Substitutions in a nanobody designed against ribosomal protein bL17

The target is large ribosomal subunit protein bL17 from Gemmatimonas aurantiaca.

Target sequence: MRHRKANRQLRRTSEQRLALLRNLATSLIEQGAIETTEAKAKELRPFVEKLITKARTGTLHARRLAGKHVHKREAADKLFQELGPAFATRPGGYTRILKTGHRKGDGAEMARIELILS

Starting nanobody, numbered sequentially along the chain: EVQLLESGGGEVQPGGSLRLSCAASGFTYDDDVMSWYRQAPGKQREWVSTISDEGYTYYAESVKGRFTISRDNAKNTLYLQMSSLRAEDTAVYYCAKLVNRRVVGGFPLTKYWGQGTLVTVKP

Predicted starting complex, target first:
């Protein structure tokens, strides 16, 4: 019982974290830049860069795999039609993170994460 | 600011060919991506083809094998060679350029659009 409850809590937290990352990645793809906490930006970077790496290939298989995380058609289209081609020969380094100060209320360190073509 | 001007549209018989051009002018950006889109009457704009600054090409399935995208960076011109044209290719064709615009407080990626050139494939 106790062990099963703990595993359920960890799975629920992982599901919530994944849903957050998917939403942030979609927003980043659509807008080119987003502002969030620094911790979330650092988690988002490897997640979205893997999506861009798939988009560089331009295959239907890669689109299906990325589609598990990028549910909005417009965002998936932009990812494969624009961003993948833009990064075609780069092995990484598609984003940058800029610290933007502290959020009122809780003092969280805030950051801007941006897509960079060059 | 980037300005894009399409040309080469017109009327063509089914099975025919056309070559579209897009002249780019204004401020030059490194590592740009250029694309063709099209919009048929009453439909949403759809992607046709993309070419990277290094010449890698990507095509929508509906045009693959019939259309060829190319660019001449010395002339700042994008091309679309269309062949085996069909009635469903009738649309206004738009040139687009995606650049990295680094501005404070703005979006780092900026897309510029041309005005479009009409392609009509007669029934």
């Amino acid at each position: 019982m106790r062990h099963r409850k703990a595993n359920r809590q960890l799975r629920r937290t992982s599901e919530q974290r994944l849903a957050l990352l998917r939403n942030l990645a979609t927003s980043l793809i659509e807008q080119g830049a987003i502002e969030t906490t620094e911790a979330k930006a650092k988690e988002l970077r490897p997640f979205v860069e893997k999506l861009i790496t798939k988009a560089r290939t331009g295959t239907l298989h890669a689109r299906r795999l990325a589609g598990k995380h990028v549910h909005k058609r417009e965002a998936a289209d932009k990812l494969f039609q624009e961003l993948g081609p833009a990064f075609a020969t780069r092995p990484g380094g598609y984003t940058r993170i800029l610290k933007t100060g502290h959020r009122k209320g809780d003092g969280a360190e805030m950051a801007r994460i941006e897509l960079i073509l060059s | 600011e980037v300005q894009l001007l399409e040309s080469g549209g017109g009327e063509v018989q089914p099975g025919g060919s056309l070559r579209l051009s897009c002249a780019a002018s204004g401020f030059t950006y490194d590592d740009d991506v250029m694309s063709w889109y099209r919009q048929a009457p009453g439909k949403q704009r759809e992607w046709v083809s993309t070419i990277s600054d290094e010449g890698y090409t990507y095509y929508a399935e509906s045009v693959k094998g019939r259309f060829t995208i190319s660019r001449d960076n010395a002339k700042n011109t994008l091309y679309l060679q269309m062949s085996s044209l069909r009635a469903e290719d009738t649309a206004v064709y738009y040139c687009a350029k995606l650049v990295n615009r680094r501005v404070v407080g703005g979006f780092p990626l900026t897309k510029y659009w041309g005005q479009g050139t009409l392609v009509t494939v007669k029934p």

All structures and outcomes here are computed predictions rather than measurements, and real binding may differ.

1. L98D and G105F alter the binder's CDR3 loop, where Leu98 rests against target Glu82 and Gly105 grazes target Arg112. The binder bearing both is predicted to underperform the starting design, so neither is kept. No reliable bound arrangement emerges. Asp98 may be repelled by Glu82, or Phe105 may lack room, but the two effects cannot be separated.

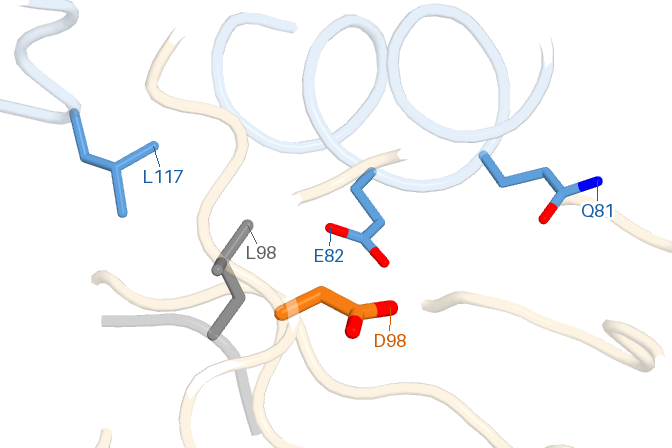
L98D overlaid on the earlier design's pose, with the old side chain gray, the new one orange, and target Gln81, Glu82 and Leu117 blue. Throughout, dashed lines are the polar contacts of just the one model drawn; a bond that most other predictions lack is treated as absent in the text.

2. P108R replaces a CDR3 proline that lies against target Glu114. In the prediction, this binder performs about like the starting design, which stays in place. Arg108 finds no lasting partner, suggesting that a positive charge near Glu114 is not enough by itself.

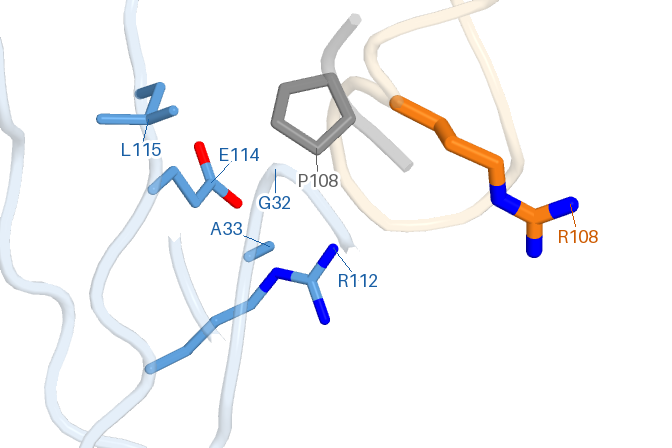
P108R with target Gly32, Ala33, Arg112 and Glu114.

3. Y56V is paired with P108R. The binder's Tyr56, in CDR2, lies against target Ala88 and Thr89, while Pro108 meets target Glu114. Predicted binding goes up sharply, and this becomes the best design so far. Val56 keeps the Ala88 contact, and Arg108 now hydrogen bonds to the backbone of target Gln31 and Ala33, despite the like charge of target Arg112 nearby. Binder Phe107 gains backbone hydrogen bonds to target Arg112 and Glu114, and binder Asn100 reaches target Ile116, although binder Val33 leaves target Pro85. Since P108R alone changes little, the smaller residue at 56 probably matters, perhaps by letting CDR3 settle differently. Whether it needs Arg108 is untested.

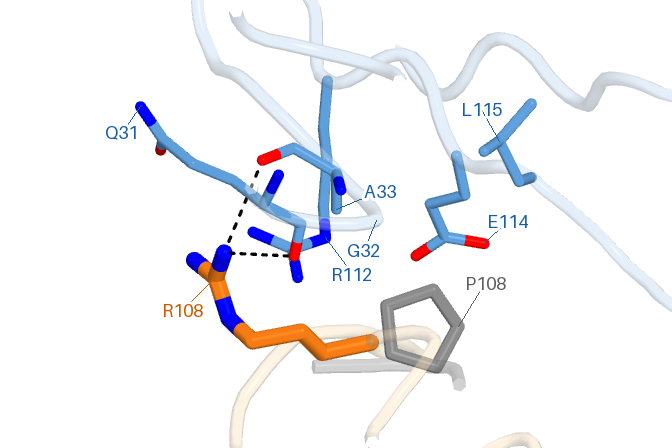
P108R with target Gln31, Ala33, Arg112 and Glu114.

4. F107E and L109N make two hydrophobic CDR3 residues polar. Phe107 touches target Ile116 in addition to its backbone bonds, and Leu109 nestles against target Gly32, Leu115 and Leu117. The binder bearing them is predicted to fall far short of the best design so far, and both are dropped. Glu107 retains the backbone bonds but loses Ile116, Asn109 touches only Gly32, and binder Asn100 loses its hold on target Leu115 through Leu117. This nonpolar stretch likely needs nonpolar partners, though neither substitution can be singled out.

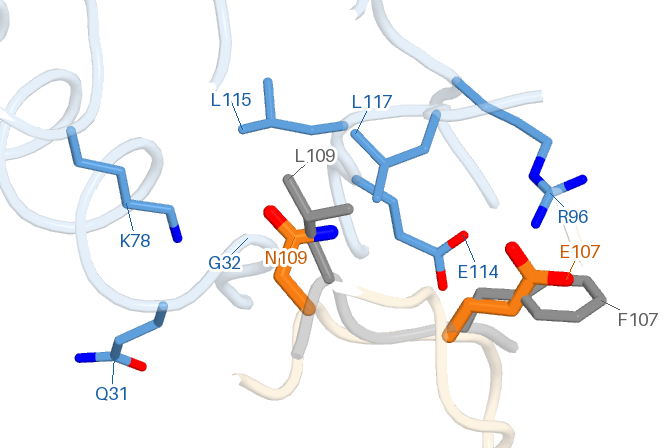
F107E and L109N with target Gly32, Glu114, Leu115 and Leu117.

5. V33R puts a long, charged side chain in CDR1, where Val33 sits against Ala86 on a target helix. The modelled binder greatly underperforms the best design so far, so valine stays. The variant has no dependable placement on the target, possibly because arginine cannot fit a close, nonpolar contact.

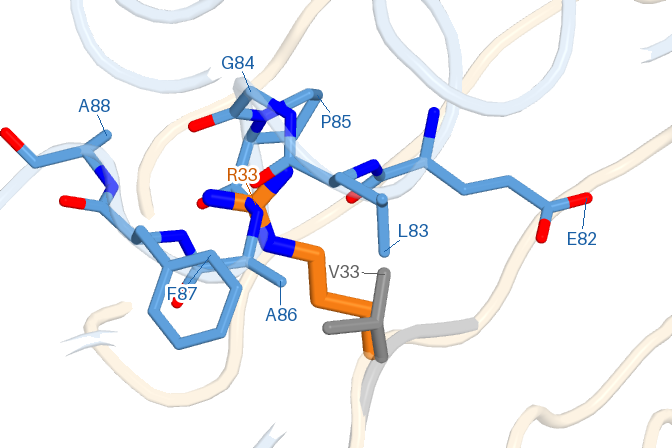
V33R overlaid on the earlier design's pose, with target Glu82, Pro85 and Ala86.

6. D32F and N100V change CDR1 and CDR3 together. Asp32 only brushes target Leu117, whereas Asn100 hydrogen bonds to the backbone of target Leu115 and Leu117 and lies against Ile116 and Leu117. Expected binding goes down, and the pair is set aside. Phe32 meets target Ala86 and Leu117, and some packing appears elsewhere, but Val100 keeps only its touch on Leu117. Binder Phe107 also loses its backbone bonds and its contact with target Ile116. Valine's side chain cannot hydrogen bond, and the added packing apparently does not compensate.

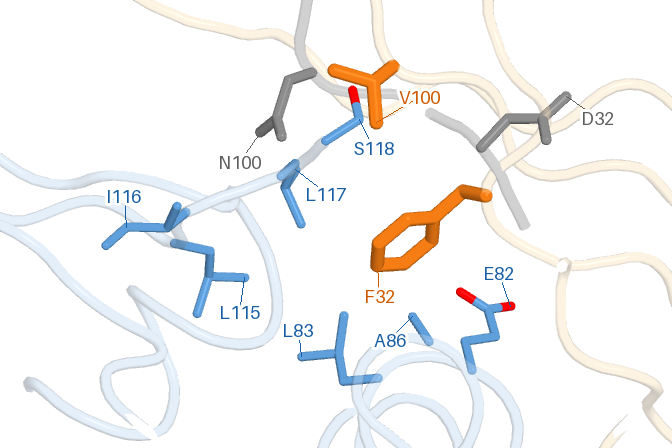
D32F and N100V with target Ala86, Leu115, Ile116 and Leu117.

7. Y58V shortens a CDR2 residue that hydrogen bonds to the backbone of target Arg56 and leans on target Pro85 and Ala88. The binder bearing Y58V is predicted to outperform the best design so far, and the substitution joins Y56V and P108R. Val58 retains only the Pro85 contact, so the contacts do not explain the gain. A compact side chain may simply sit more easily against this helix.

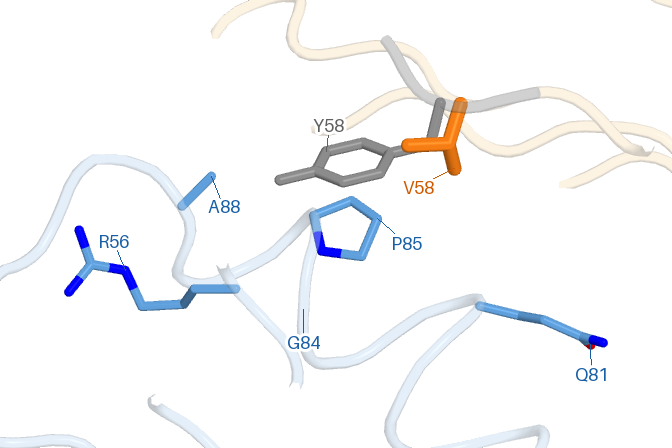
Y58V with target Arg56, Pro85 and Ala88.

8. G105D and L109G add a charge to CDR3 and remove a side chain from it. Gly105 skims the target's Leu98, Arg112 and Glu114, and Leu109 covers target Leu115 and Leu117. As computed, the binder does far worse than the best design so far, and neither change is retained. Its position on the target is uncertain. Losing the leucine's packing is a plausible cause, but Asp105 could also be repelled by Glu114 or restrict the loop.

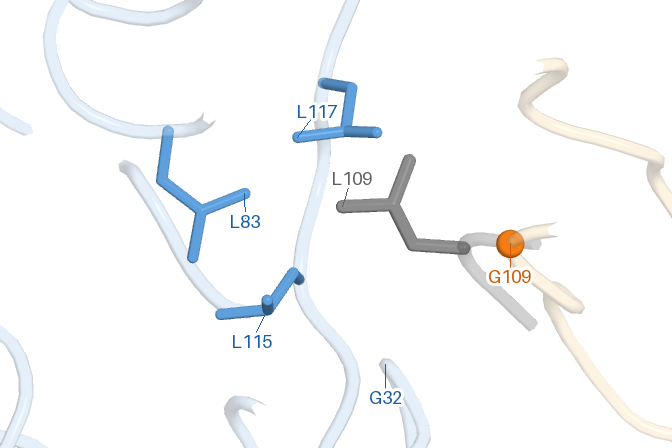
L109G with target Gly32, Leu83, Leu115 and Leu117.

9. S35Y enlarges a CDR1 serine that hydrogen bonds to target Glu82. Predicted binding drops steeply, so serine remains. Tyr35 presses against Glu82 and bonds to its backbone. Meanwhile binder Val58 moves from target Pro85 to Ala88, and binder Arg108 loses its bond to target Gln31. The ring probably nudges the wider interface out of register.

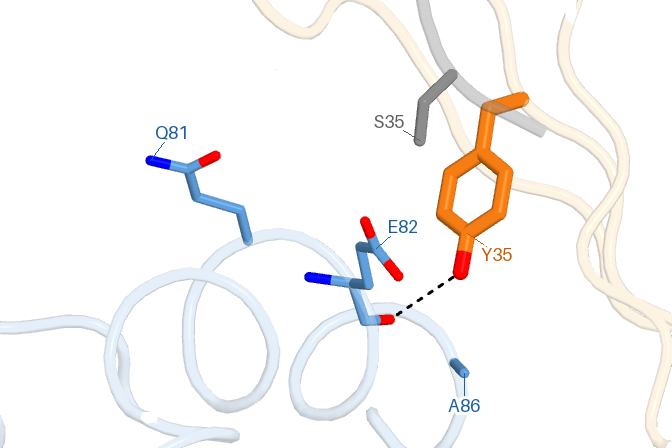
S35Y with target Gln81, Glu82 and Ala86.

10. V33K swaps the binder valine that touches target Ala86 for lysine. The binder bearing it is expected to underperform the best design so far by a wide margin and is discarded. As with arginine, no convincing complex forms, which again suggests that length, charge or both are unwelcome here.

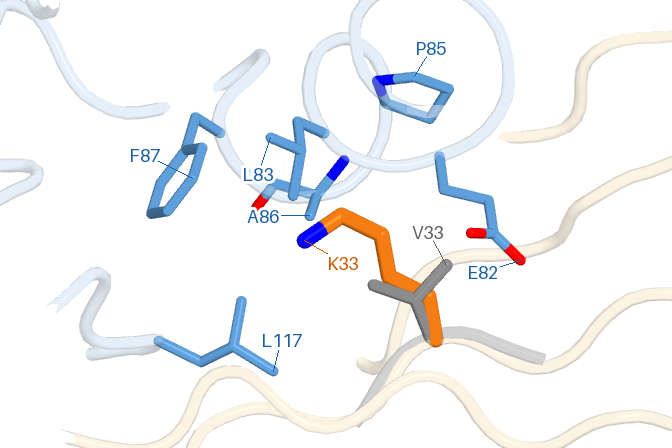
V33K overlaid on the earlier design's pose, with target Pro85, Ala86 and Leu117.

11. N100V, now alone, replaces the binder asparagine that contacts target Ile116 and Leu117 and hydrogen bonds to the Leu117 backbone. The binder is predicted to do much worse than the best design so far, and Asn100 stays. The variant cannot be placed with confidence. The amide's bond to the target backbone probably helps locate CDR3 in a way that valine cannot.

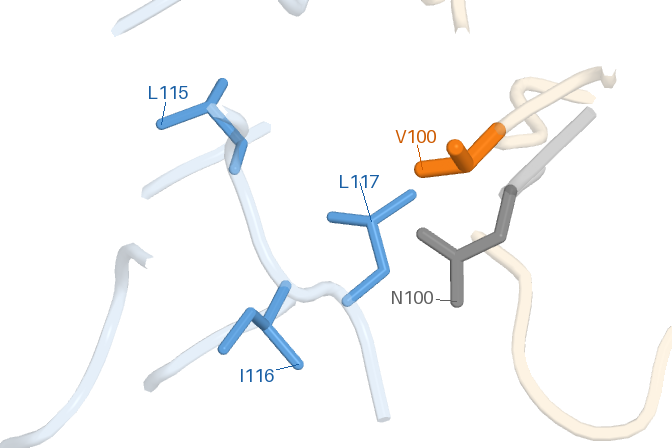
N100V with target Leu115, Ile116 and Leu117.

12. N100Q lengthens that same asparagine, beside target Ile116 and Leu117, by one methylene group. Modelled binding falls a long way, and the substitution is not kept. Gln100 hydrogen bonds to the backbone of target Leu115 and Leu117 but no longer touches Ile116, and binder Arg108 loses its bond to target Gln31. These modest changes hardly explain so large a drop, although the extra reach may displace the loop.

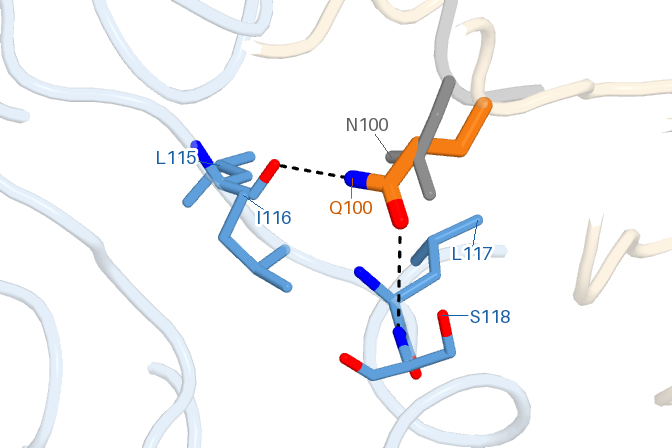
N100Q with target Leu115, Ile116, Leu117 and Ser118.

13. T50Q changes a CDR2 threonine that hydrogen bonds to the backbone of target Gln81 and rests on target Pro85. The binder bearing T50Q is predicted to trail far behind the best design so far, so threonine is retained. No well-defined complex results. Glutamine is likely too long for a position this close to the helix.

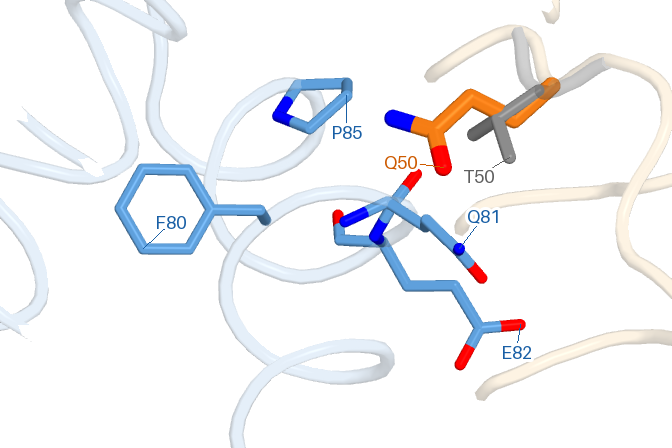
T50Q overlaid on the earlier design's pose, with target Gln81, Glu82 and Pro85.

14. F107L exchanges a CDR3 aromatic ring for a branched aliphatic group. Phe107 touches target Ile116 and makes a backbone hydrogen bond to target Glu114. In the prediction, the binder outperforms the best design so far, and F107L is carried forward. Leu107 preserves those contacts, adding packing against target Arg96 and a backbone bond to target Arg112. Leucine may let the loop lie closer to the target strand while still covering Ile116.

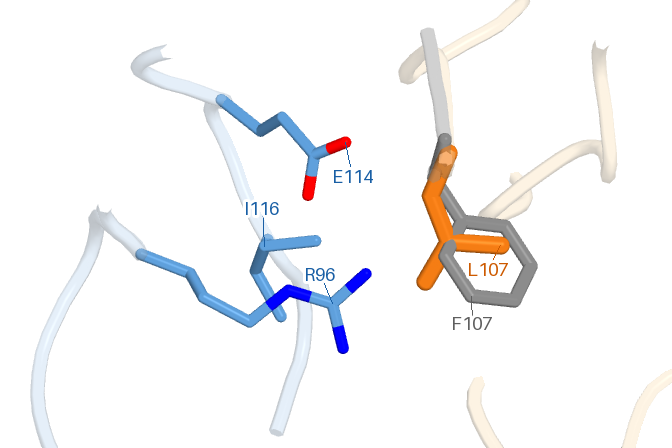
F107L with target Arg96, Glu114 and Ile116.

15. V33S places a small, polar residue where the binder's valine meets target Ala86. Computed binding goes down markedly, and valine is kept. The variant finds no trustworthy docking position. Bulk cannot explain this case, so serine, lysine and arginine together suggest that valine's nonpolar contact is what matters.

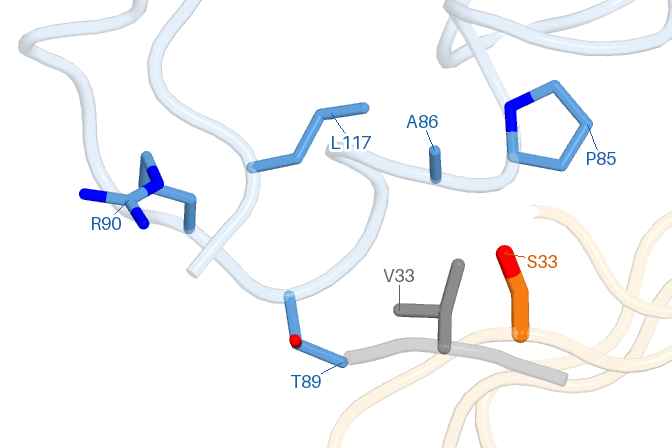
V33S with target Pro85, Ala86 and Thr89.

16. N100V is made again, this time alongside Leu107, in a design where Asn100 touches target Leu117 and bonds to its backbone. The binder bearing it is predicted to fall well below the best design so far, a large loss, and is dropped. Val100 still touches Leu117, but the hydrogen bond is gone and the binder shifts. Its framework residues Tyr37 and Trp47 lose their bonds to target Gln81, while its Tyr37 and Asp31 form bonds to target Glu82 and Ser118, respectively. This supports the inference that Asn100 helps set the binder's orientation.

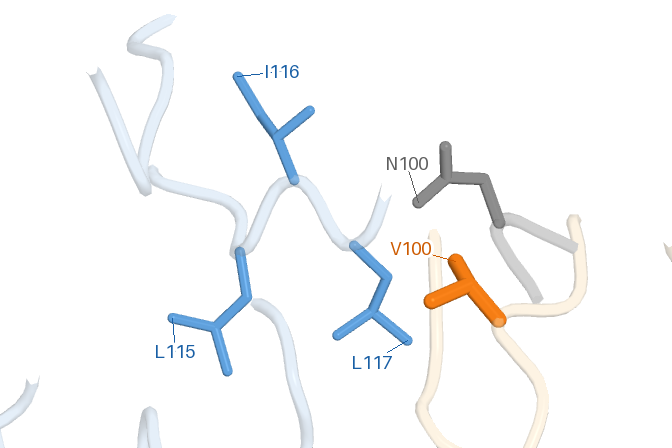
N100V beside target Leu115, Ile116 and Leu117.

17. L109D introduces an acid where the binder's leucine lies among target Phe87, Leu115 and Leu117. The modelled binder greatly underperforms the best design so far, so leucine stays. Asp109 forms a salt bridge with target Lys78 instead, and the binder moves, with its Tyr37 and Trp47 again losing bonds to target Gln81. The salt bridge and new contacts elsewhere seem a poor exchange for covering the hydrophobic patch, in keeping with the pairs containing L109N and L109G.

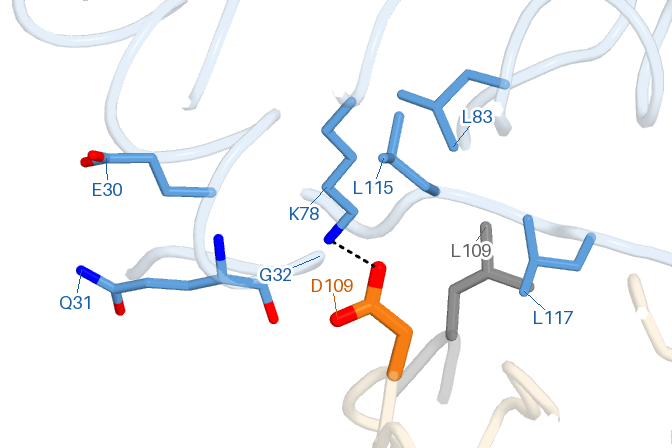
L109D with target Lys78, Leu115 and Leu117.

The best design overall is the one from step 14, carrying Y56V, Y58V, F107L and P108R. It is predicted to bind far better than the starting design, and its interface is modelled with confidence.

Final sequence: EVQLLESGGGEVQPGGSLRLSCAASGFTYDDDVMSWYRQAPGKQREWVSTISDEGVTVYAESVKGRFTISRDNAKNTLYLQMSSLRAEDTAVYYCAKLVNRRVVGGLRLTKYWGQGTLVTVKP

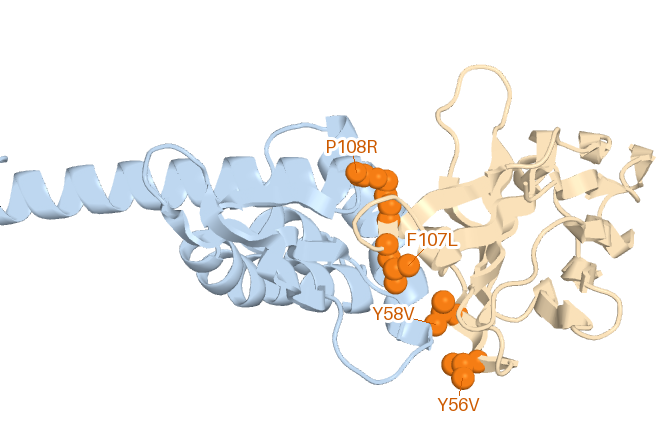
The whole final complex, with the target pale blue, the binder pale orange, and side chains that differ from the start as orange spheres.

The predictions favor a binder that holds two parts of this target. Against the helical surface from target Gln81 to Thr89, they favor compact side chains: nonpolar valine at binder positions 33, 56 and 58, serine at 35 and threonine at 50. Around these, binder Tyr37 and Trp47 engage target Gln81, binder Lys111 pairs with target Glu82, and binder Asp31 and Asp53 pair with target Arg90, although no step tests those binder positions.

Along target Arg112 to Leu117, the predictions favor hydrophobic packing combined with backbone hydrogen bonds. That means leucine at binder positions 107 and 109, and asparagine at 100, where even glutamine is a poor substitute. Binder Arg108 can reach the backbone of target Gln31 and Ala33, but brings no predicted benefit alone. The changes to avoid are charged or polar residues at 33 and 109, larger side chains at 35 and 50, and loss of the short amide at 100.